Student: A tryptophan sits among arginines and leucines at this site on the target, an ECF-subfamily RNA polymerase sigma-70 factor from Actinomycetes.

The target sequence is: MSPNRLENQRAERFSALYDDSYVDVLRFLARRTSLNAAEDVAHEVFLTAWRRLDDVPMLRDEARAWLFGTARNCLLREWREAGKRNELSVRIADAASTLRLSDEAQTADTRLDLASAWSRLDPSHQEVLSLAIWEQLPSSLAGTVLGISAQSYRVRLHRARSALRQHLDEPTPPQHFPSTVTEHQA

The starting minibinder, 88 residues long, is: MTKKEMTKKVIELLEEYYETSDMEVKDEIAELGEELSKDLDIQAEAMLGLGVKAIQVASLASKEAAKKQTKQLINIMKALYAKIEAAE

A model of the two together, with the target as the first chain:
Amino acid sequence: MSPNRLENQRAERFSALYDDSYVDVLRFLARRTSLNAAEDVAHEVFLTAWRRLDDVPMLRDEARAWLFGTARNCLLREWREAGKRNELSVRIADAASTLRLSDEAQTADTRLDLASAWSRLDPSHQEVLSLAIWEQLPSSLAGTVLGISAQSYRVRLHRARSALRQHLDEPTPPQHFPSTVTEHQA
Amino acid sequence: MTKKEMTKKVIELLEEYYETSDMEVKDEIAELGEELSKDLDIQAEAMLGLGVKAIQVASLASKEAAKKQTKQLINIMKALYAKIEAAE
Repeated sequence: MSPNRLENQRAERFSALYDDSYVDVLRFLARRTSLNAAEDVAHEVFLTAWRRLDDVPMLRDEARAWLFGTARNCLLREWREAGKRNELSVRIADAASTLRLSDEAQTADTRLDLASAWSRLDPSHQEVLSLAIWEQLPSSLAGTVLGISAQSYRVRLHRARSALRQHLDEPTPPQHFPSTVTEHQA
Repeated sequence: MTKKEMTKKVIELLEEYYETSDMEVKDEIAELGEELSKDLDIQAEAMLGLGVKAIQVASLASKEAAKKQTKQLINIMKALYAKIEAAE
């Protein structure tokens, strides 16, 4: 195979990877940092993928896991460089989101119960659950993203599900909007 | 299907699951919810995913726990549907 045909095949493969996965990577990042930072990190992730395209698996979900793992490493590096002690939290809707999605007559307490249960999870539980909920990766690939075995991931996922179930069963008082925001760099 | 149509269908399936506790209906909710998530903003996607997972883990405890979480997600999805209509 000539060098020119190989480079054309690489460019086509990268373009397909980007088109298929950019939105997924951006959403993964936006749940963990601000939207502006998520866009910057997504660009870094795809530059890394281009440089290391021979290392990116061919199968779609394996490639997605590779990209999510790369994105996670970028975020962890940024947290260390900023001197932050916080683990990677996975954020969901807050009181501001509730006000944008609802009229005054709806059951705002119901949405706060879900968000409250989630916010009470340790960041490690949030991370293992998020890969199952939103990235929808099987255990072997989710383990790859986290740098742990599939079996270790399954054990942690079981514990995280149990913790979520417990928090869903416990009543929680309504929370004020500003206290949640001040704890996160997002 | 459009985002609006998928949202309406998810509400219908949730209401059916609330009444019947049918495992196949629960599976349909998860499948359509995954497809709908591709068209939602990040906040709506997060709440839908969490709501579906909440139903799944609650059903391991009891039908009553699952019905509570199902009702909560119905209310959230109806609010989303109204917002989609208002934005047309």

How do they meet?

Tutor: Mainly through the binder's third helix, which lies against that tryptophan, Trp134, and the target's Arg27, Ile92 and Leu114. All the structures and outcomes here are computed predictions about the interface, not measurements.

Student: Is changing the binder's alanine 46 to isoleucine harmful or helpful?

Tutor: Very harmful, the prediction suggests. Ala46, in helix 3, rests against the target's Ile92 and Trp134, while the isoleucine candidate cannot be placed reliably. Branching so near the backbone may crowd this spot.

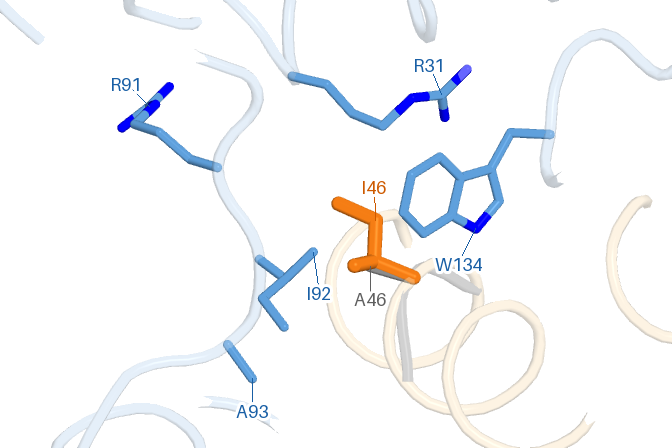
Alanine 46 to isoleucine, overlaid on the earlier pose, with the old side chain gray, the new one orange, and target residues including Ile92 and Trp134 blue. Only one of the repeated predictions is pictured each time, with dashes for its possible hydrogen bonds; only those that persist from model to model count as bonds in the text.

Student: Would alanine 46 to methionine likely compromise the binder's hold?

Tutor: Unlikely; the predicted hold tightens greatly. Met46 keeps alanine's partners and also reaches the target's Arg31, probably because a flexible, unbranched chain can fill the space. Binder Glu34 gains a hydrogen bond to target Gln136, and binder Ile42 meets Arg31, though binder Ser37 loses its backbone hydrogen bond to target Arg27. This candidate becomes the template, the design on which further replacements are made.

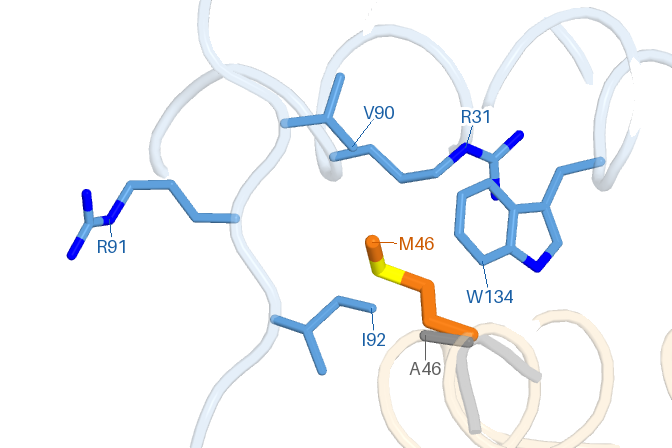
Alanine 46 to methionine, beside target Arg31, Ile92 and Trp134.

Student: Does binding survive isoleucine 42 to leucine intact?

Tutor: No, it is predicted to weaken sharply. Ile42, early in helix 3, leans on the target's Arg27 and Arg31; with leucine, no dependable arrangement emerges. The two are isomers, so shape seems to matter. The template keeps isoleucine.

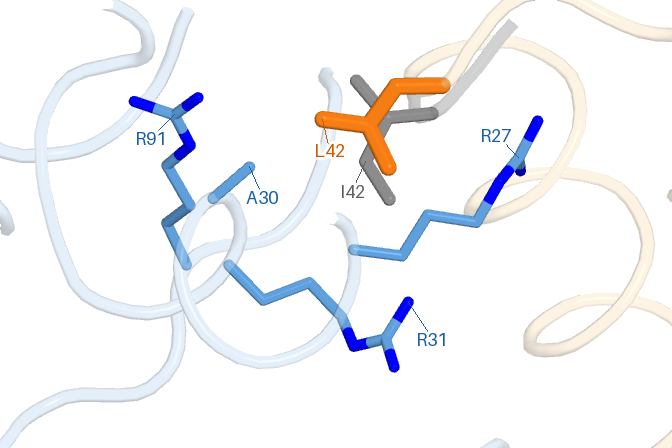
Isoleucine 42 to leucine, beside target Arg27, Ala30 and Arg31.

Student: Is methionine 47 to isoleucine, with leucine 50 to asparagine, harmful or helpful?

Tutor: Very harmful, apparently, and the modelled placement becomes uncertain. Both original helix 3 residues touch the target's Ile92 and Leu114, and Leu50 also reaches its Trp118 and Leu164. Burying polar asparagine there is probably costly, but either replacement could be responsible.

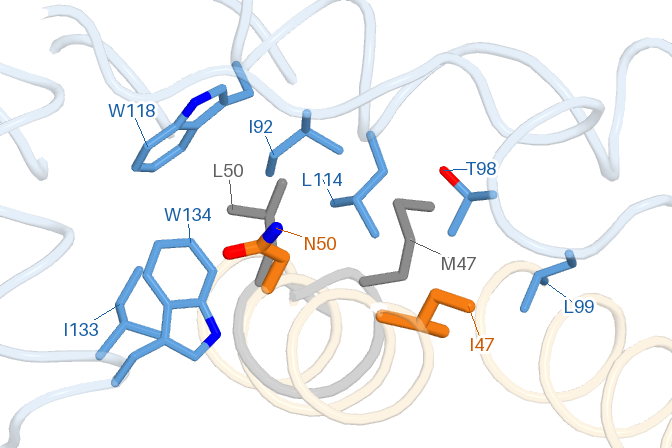
Methionine 47 to isoleucine and leucine 50 to asparagine, overlaid on the earlier pose near target Ile92, Leu114 and Trp118.

Student: Would aspartate 41 to glutamine, plus glycine 49 to phenylalanine, compromise the hold?

Tutor: Yes, severely, according to the prediction. Asp41, in a binder loop, grazes target Arg27, and Gly49, in helix 3, just reaches target Ile133 and Trp134. The candidate finds no convincing fit. A ring may lack room there, though its effect isn't isolated.

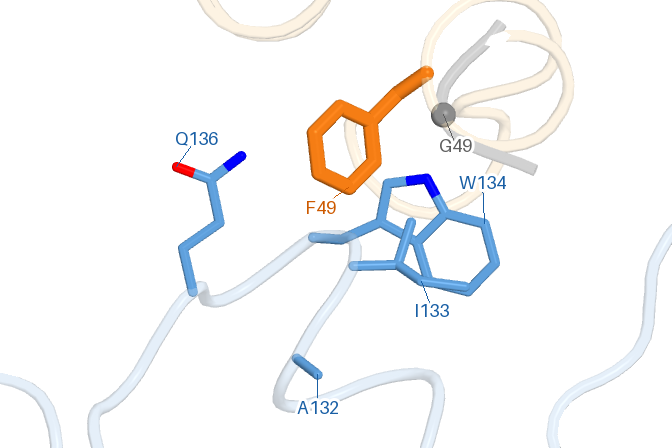
Glycine 49 to phenylalanine, overlaid on the earlier pose near target Ile133 and Trp134.

Student: Does binding survive isoleucine 42 to leucine together with glutamine 43 to serine?

Tutor: No, computed binding falls steeply, leaving the new contacts unclear. In helix 3, Gln43 hydrogen-bonds to the backbone of target Ala93 and touches target Thr98. Serine may be too short for that, but Leu42 alone already does great damage.

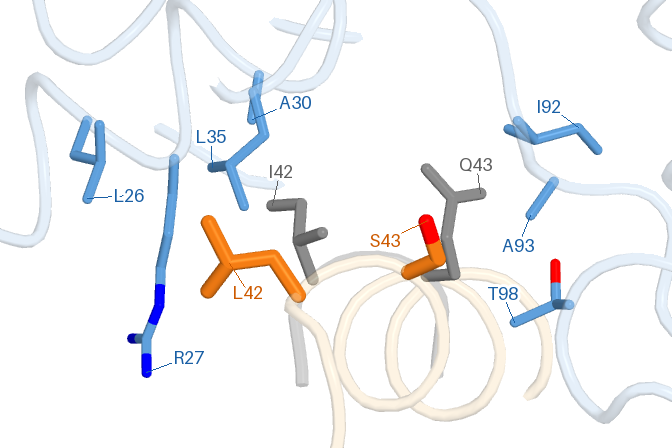
Isoleucine 42 to leucine and glutamine 43 to serine, with target Arg27, Ala93 and Thr98.

Student: Is glutamine 69 to valine harmful or helpful?

Tutor: Very harmful, as modelled. Gln69, in helix 4, lies against target Leu168. With valine the binder shifts, and this position only brushes target Leu112 and Leu114. Some contacts form elsewhere, but binder Leu40 and Ile42 lose theirs with target Arg27. Glutamine's reach may help seat the binder.

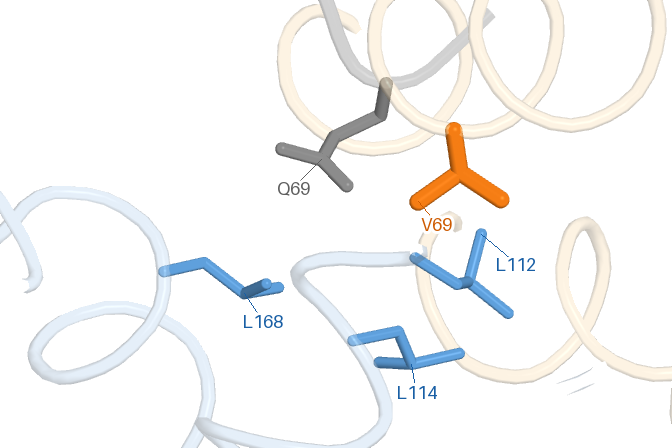
Glutamine 69 to valine, with target Leu112, Leu114 and Leu168.

Student: Would glutamine 43 to arginine, with glutamate 45 to valine, compromise the hold?

Tutor: Yes, a large loss is expected, with no trustworthy placement. Glu45, in helix 3, forms salt bridges with target Arg27 and Arg31 and a backbone hydrogen bond with Trp134. Removing its negative charge while adding a positive one nearby plausibly suits those arginines poorly, though the effects can't be separated.

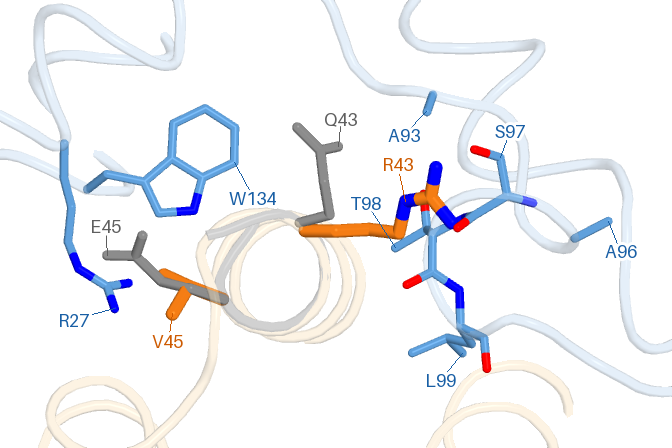
Glutamine 43 to arginine and glutamate 45 to valine, overlaid on the earlier pose near target Arg27, Ala93 and Trp134.

Student: Does binding survive leucine 60 to glutamate and glutamine 72 to isoleucine intact?

Tutor: Yes, and it is predicted to improve. Leu60, in helix 3, has no lasting partner, whereas Glu60 forms a salt bridge with target Arg161. Position 72, in helix 4, skims target Thr110 and Asp113 before and after, and binder Leu80 eases off target Leu99. The charge pair is a plausible cause, but neither replacement appears alone. Both join Met46 in the template.

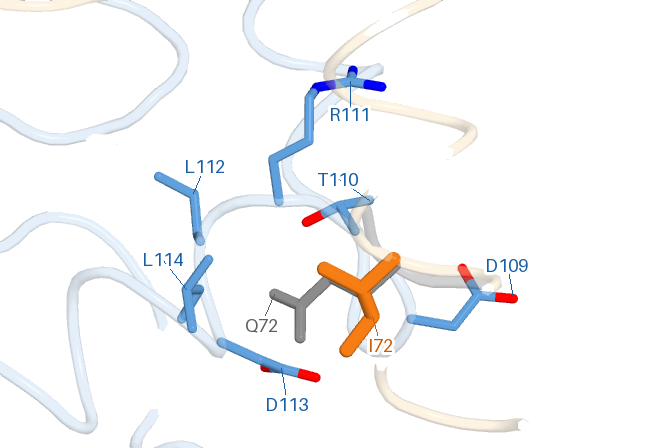
Glutamine 72 to isoleucine, beside target Asp109, Thr110 and Asp113.

Student: Is glutamate 45 to tyrosine, with alanine 79 to leucine, harmful or helpful?

Tutor: Very harmful, apparently; no clear complex is predicted. Tyrosine cannot reproduce Glu45's salt bridges, which may explain it. However, Ala79, in helix 4, lightly contacts target Leu99 and Leu101, and extra bulk there could contribute.

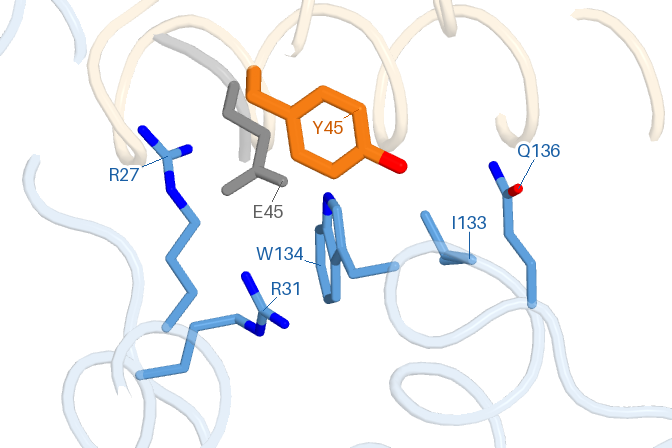
Glutamate 45 to tyrosine, overlaid on the earlier pose near target Arg27, Arg31 and Trp134.

Student: Would isoleucine 42 to tyrosine, plus methionine 47 to phenylalanine, compromise the hold?

Tutor: Yes, the modelled hold is far weaker. Ile42 sits against target Arg27, Ala30 and Arg31, and Met47 against target Ile92 and Leu114. In the candidate the binder moves: Tyr42 has no stable partner, Phe47 only grazes target Arg111, and Glu45 leaves target Trp134. One or both rings may be too bulky.

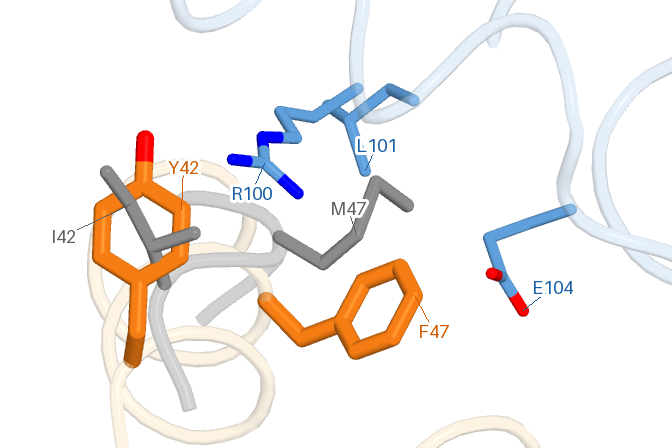
Isoleucine 42 to tyrosine and methionine 47 to phenylalanine, with the old binder overlaid on the new pose near target Arg100, Leu101 and Glu104.

Student: Does binding survive methionine 46 to glutamine with glycine 51 to threonine?

Tutor: No, predicted binding drops heavily, and the binder's position is unresolved. Glutamine puts a polar amide where Met46 meets target Ile92 and Trp134. Threonine adds bulk where Gly51, also in helix 3, approaches target Leu114. Either could disturb the fit.

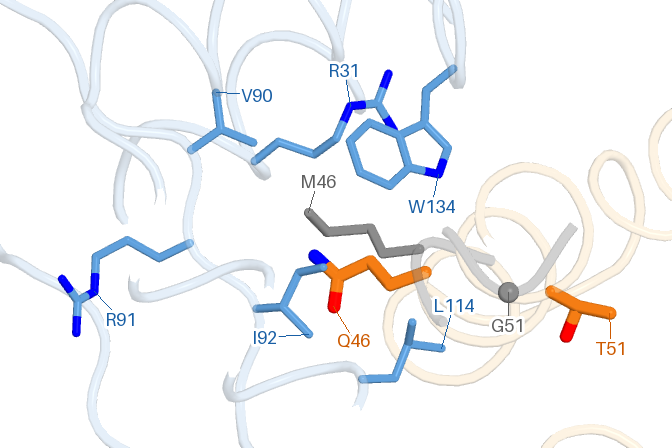
Methionine 46 to glutamine and glycine 51 to threonine, overlaid on the earlier pose near target Ile92, Leu114 and Trp134.

Student: Is leucine 80 to isoleucine harmful or helpful?

Tutor: Neither, by the prediction, so the template stands. Leu80, in helix 4, only brushes target Leu99, and isoleucine makes no consistent contact, suggesting a peripheral position. Binder Val57 gains contact with target Leu164, while binder Gln43 loses its hydrogen bond to target Ala93.

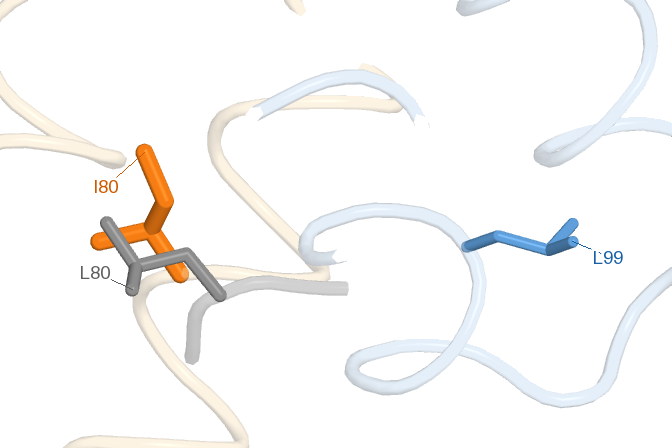
Leucine 80 to isoleucine, near target Leu99.

Student: Would glutamate 34 to histidine compromise the hold?

Tutor: Unlikely; the computed hold stays about the same. Both side chains reach from helix 2 to target Gln136, and histidine adds a hydrogen bond, which may merely replace one to water. The template keeps glutamate.

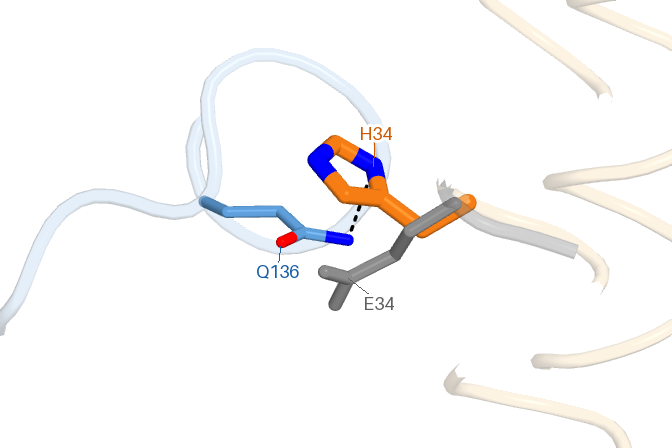
Glutamate 34 to histidine, beside target Gln136.

Student: Does binding survive leucine 50 to histidine intact?

Tutor: No, it is expected to weaken greatly. Leu50 nestles among the target's Ile92, Leu114 and Trp118, and with histidine no reliable complex appears. A polar ring probably suits this oily patch poorly, as asparagine may.

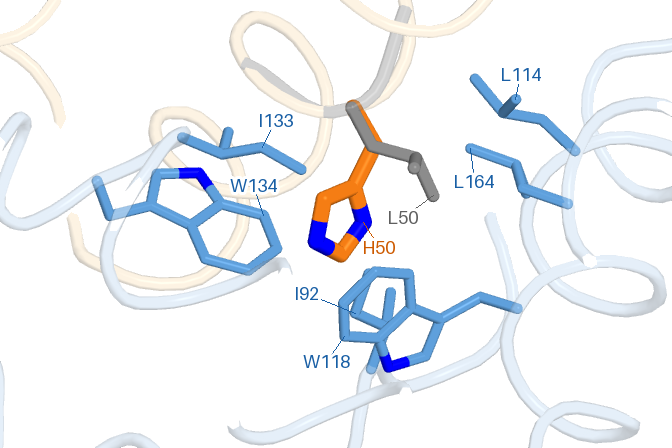
Leucine 50 to histidine, overlaid on the earlier pose near target Ile92, Leu114 and Trp118.

Student: Is glutamate 60 to tyrosine harmful or helpful?

Tutor: Very harmful in the prediction, with the binder's placement in doubt. Tyrosine cannot keep the salt bridge to target Arg161. Yet earlier templates manage with uncharged leucine here, so that contact doesn't fully explain the drop.

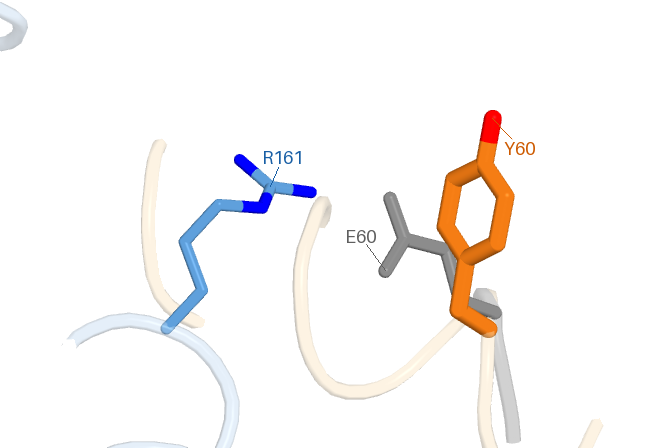
Glutamate 60 to tyrosine, overlaid on the earlier pose near target Arg161.

Student: Which design ranks highest overall?

Tutor: The template carrying Met46, Glu60 and Ile72, predicted to be far better than the start: MTKKEMTKKVIELLEEYYETSDMEVKDEIAELGEELSKDLDIQAEMMLGLGVKAIQVASEASKEAAKKQTKILINIMKALYAKIEAAE

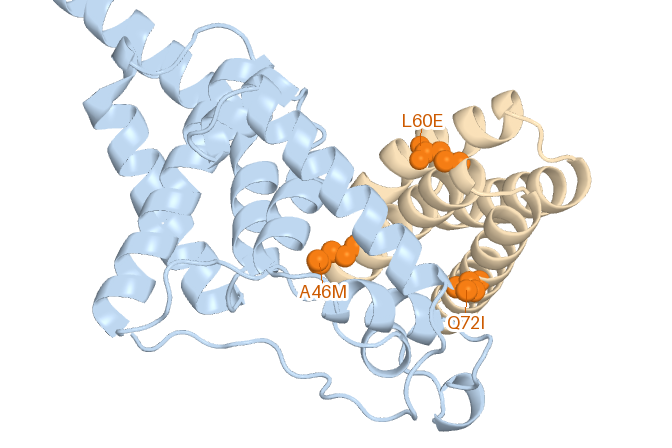
The whole final complex, with the target pale blue, the binder pale orange, and the replacements Met46, Glu60 and Ile72 as orange spheres.

Student: So what does this target want from a binder?

Tutor: The predictions favor an interface carried by helix 3, with a hydrophobic middle and acidic residues on either side. In the middle, they favor flexible methionine at binder position 46 against target Trp134, with Met47 and Leu50 covering target Ile92 and Leu114. Binder Glu45 pairs with target Arg27 and Arg31, and binder Glu60 with target Arg161, though Glu60's gain over leucine is seen only alongside Ile72. The binder also fares better keeping isoleucine at 42 and glutamine at 69, while positions 34 and 80 each tolerate the replacement tried.

The predictions argue against isoleucine at 46, leucine at 42, histidine at 50, tyrosine at 60 and valine at 69. Less firmly, since those replacements come in pairs, they warn against removing Glu45's charge, making position 46 polar, replacing Met47, or enlarging the binder's Gly49 and Gly51.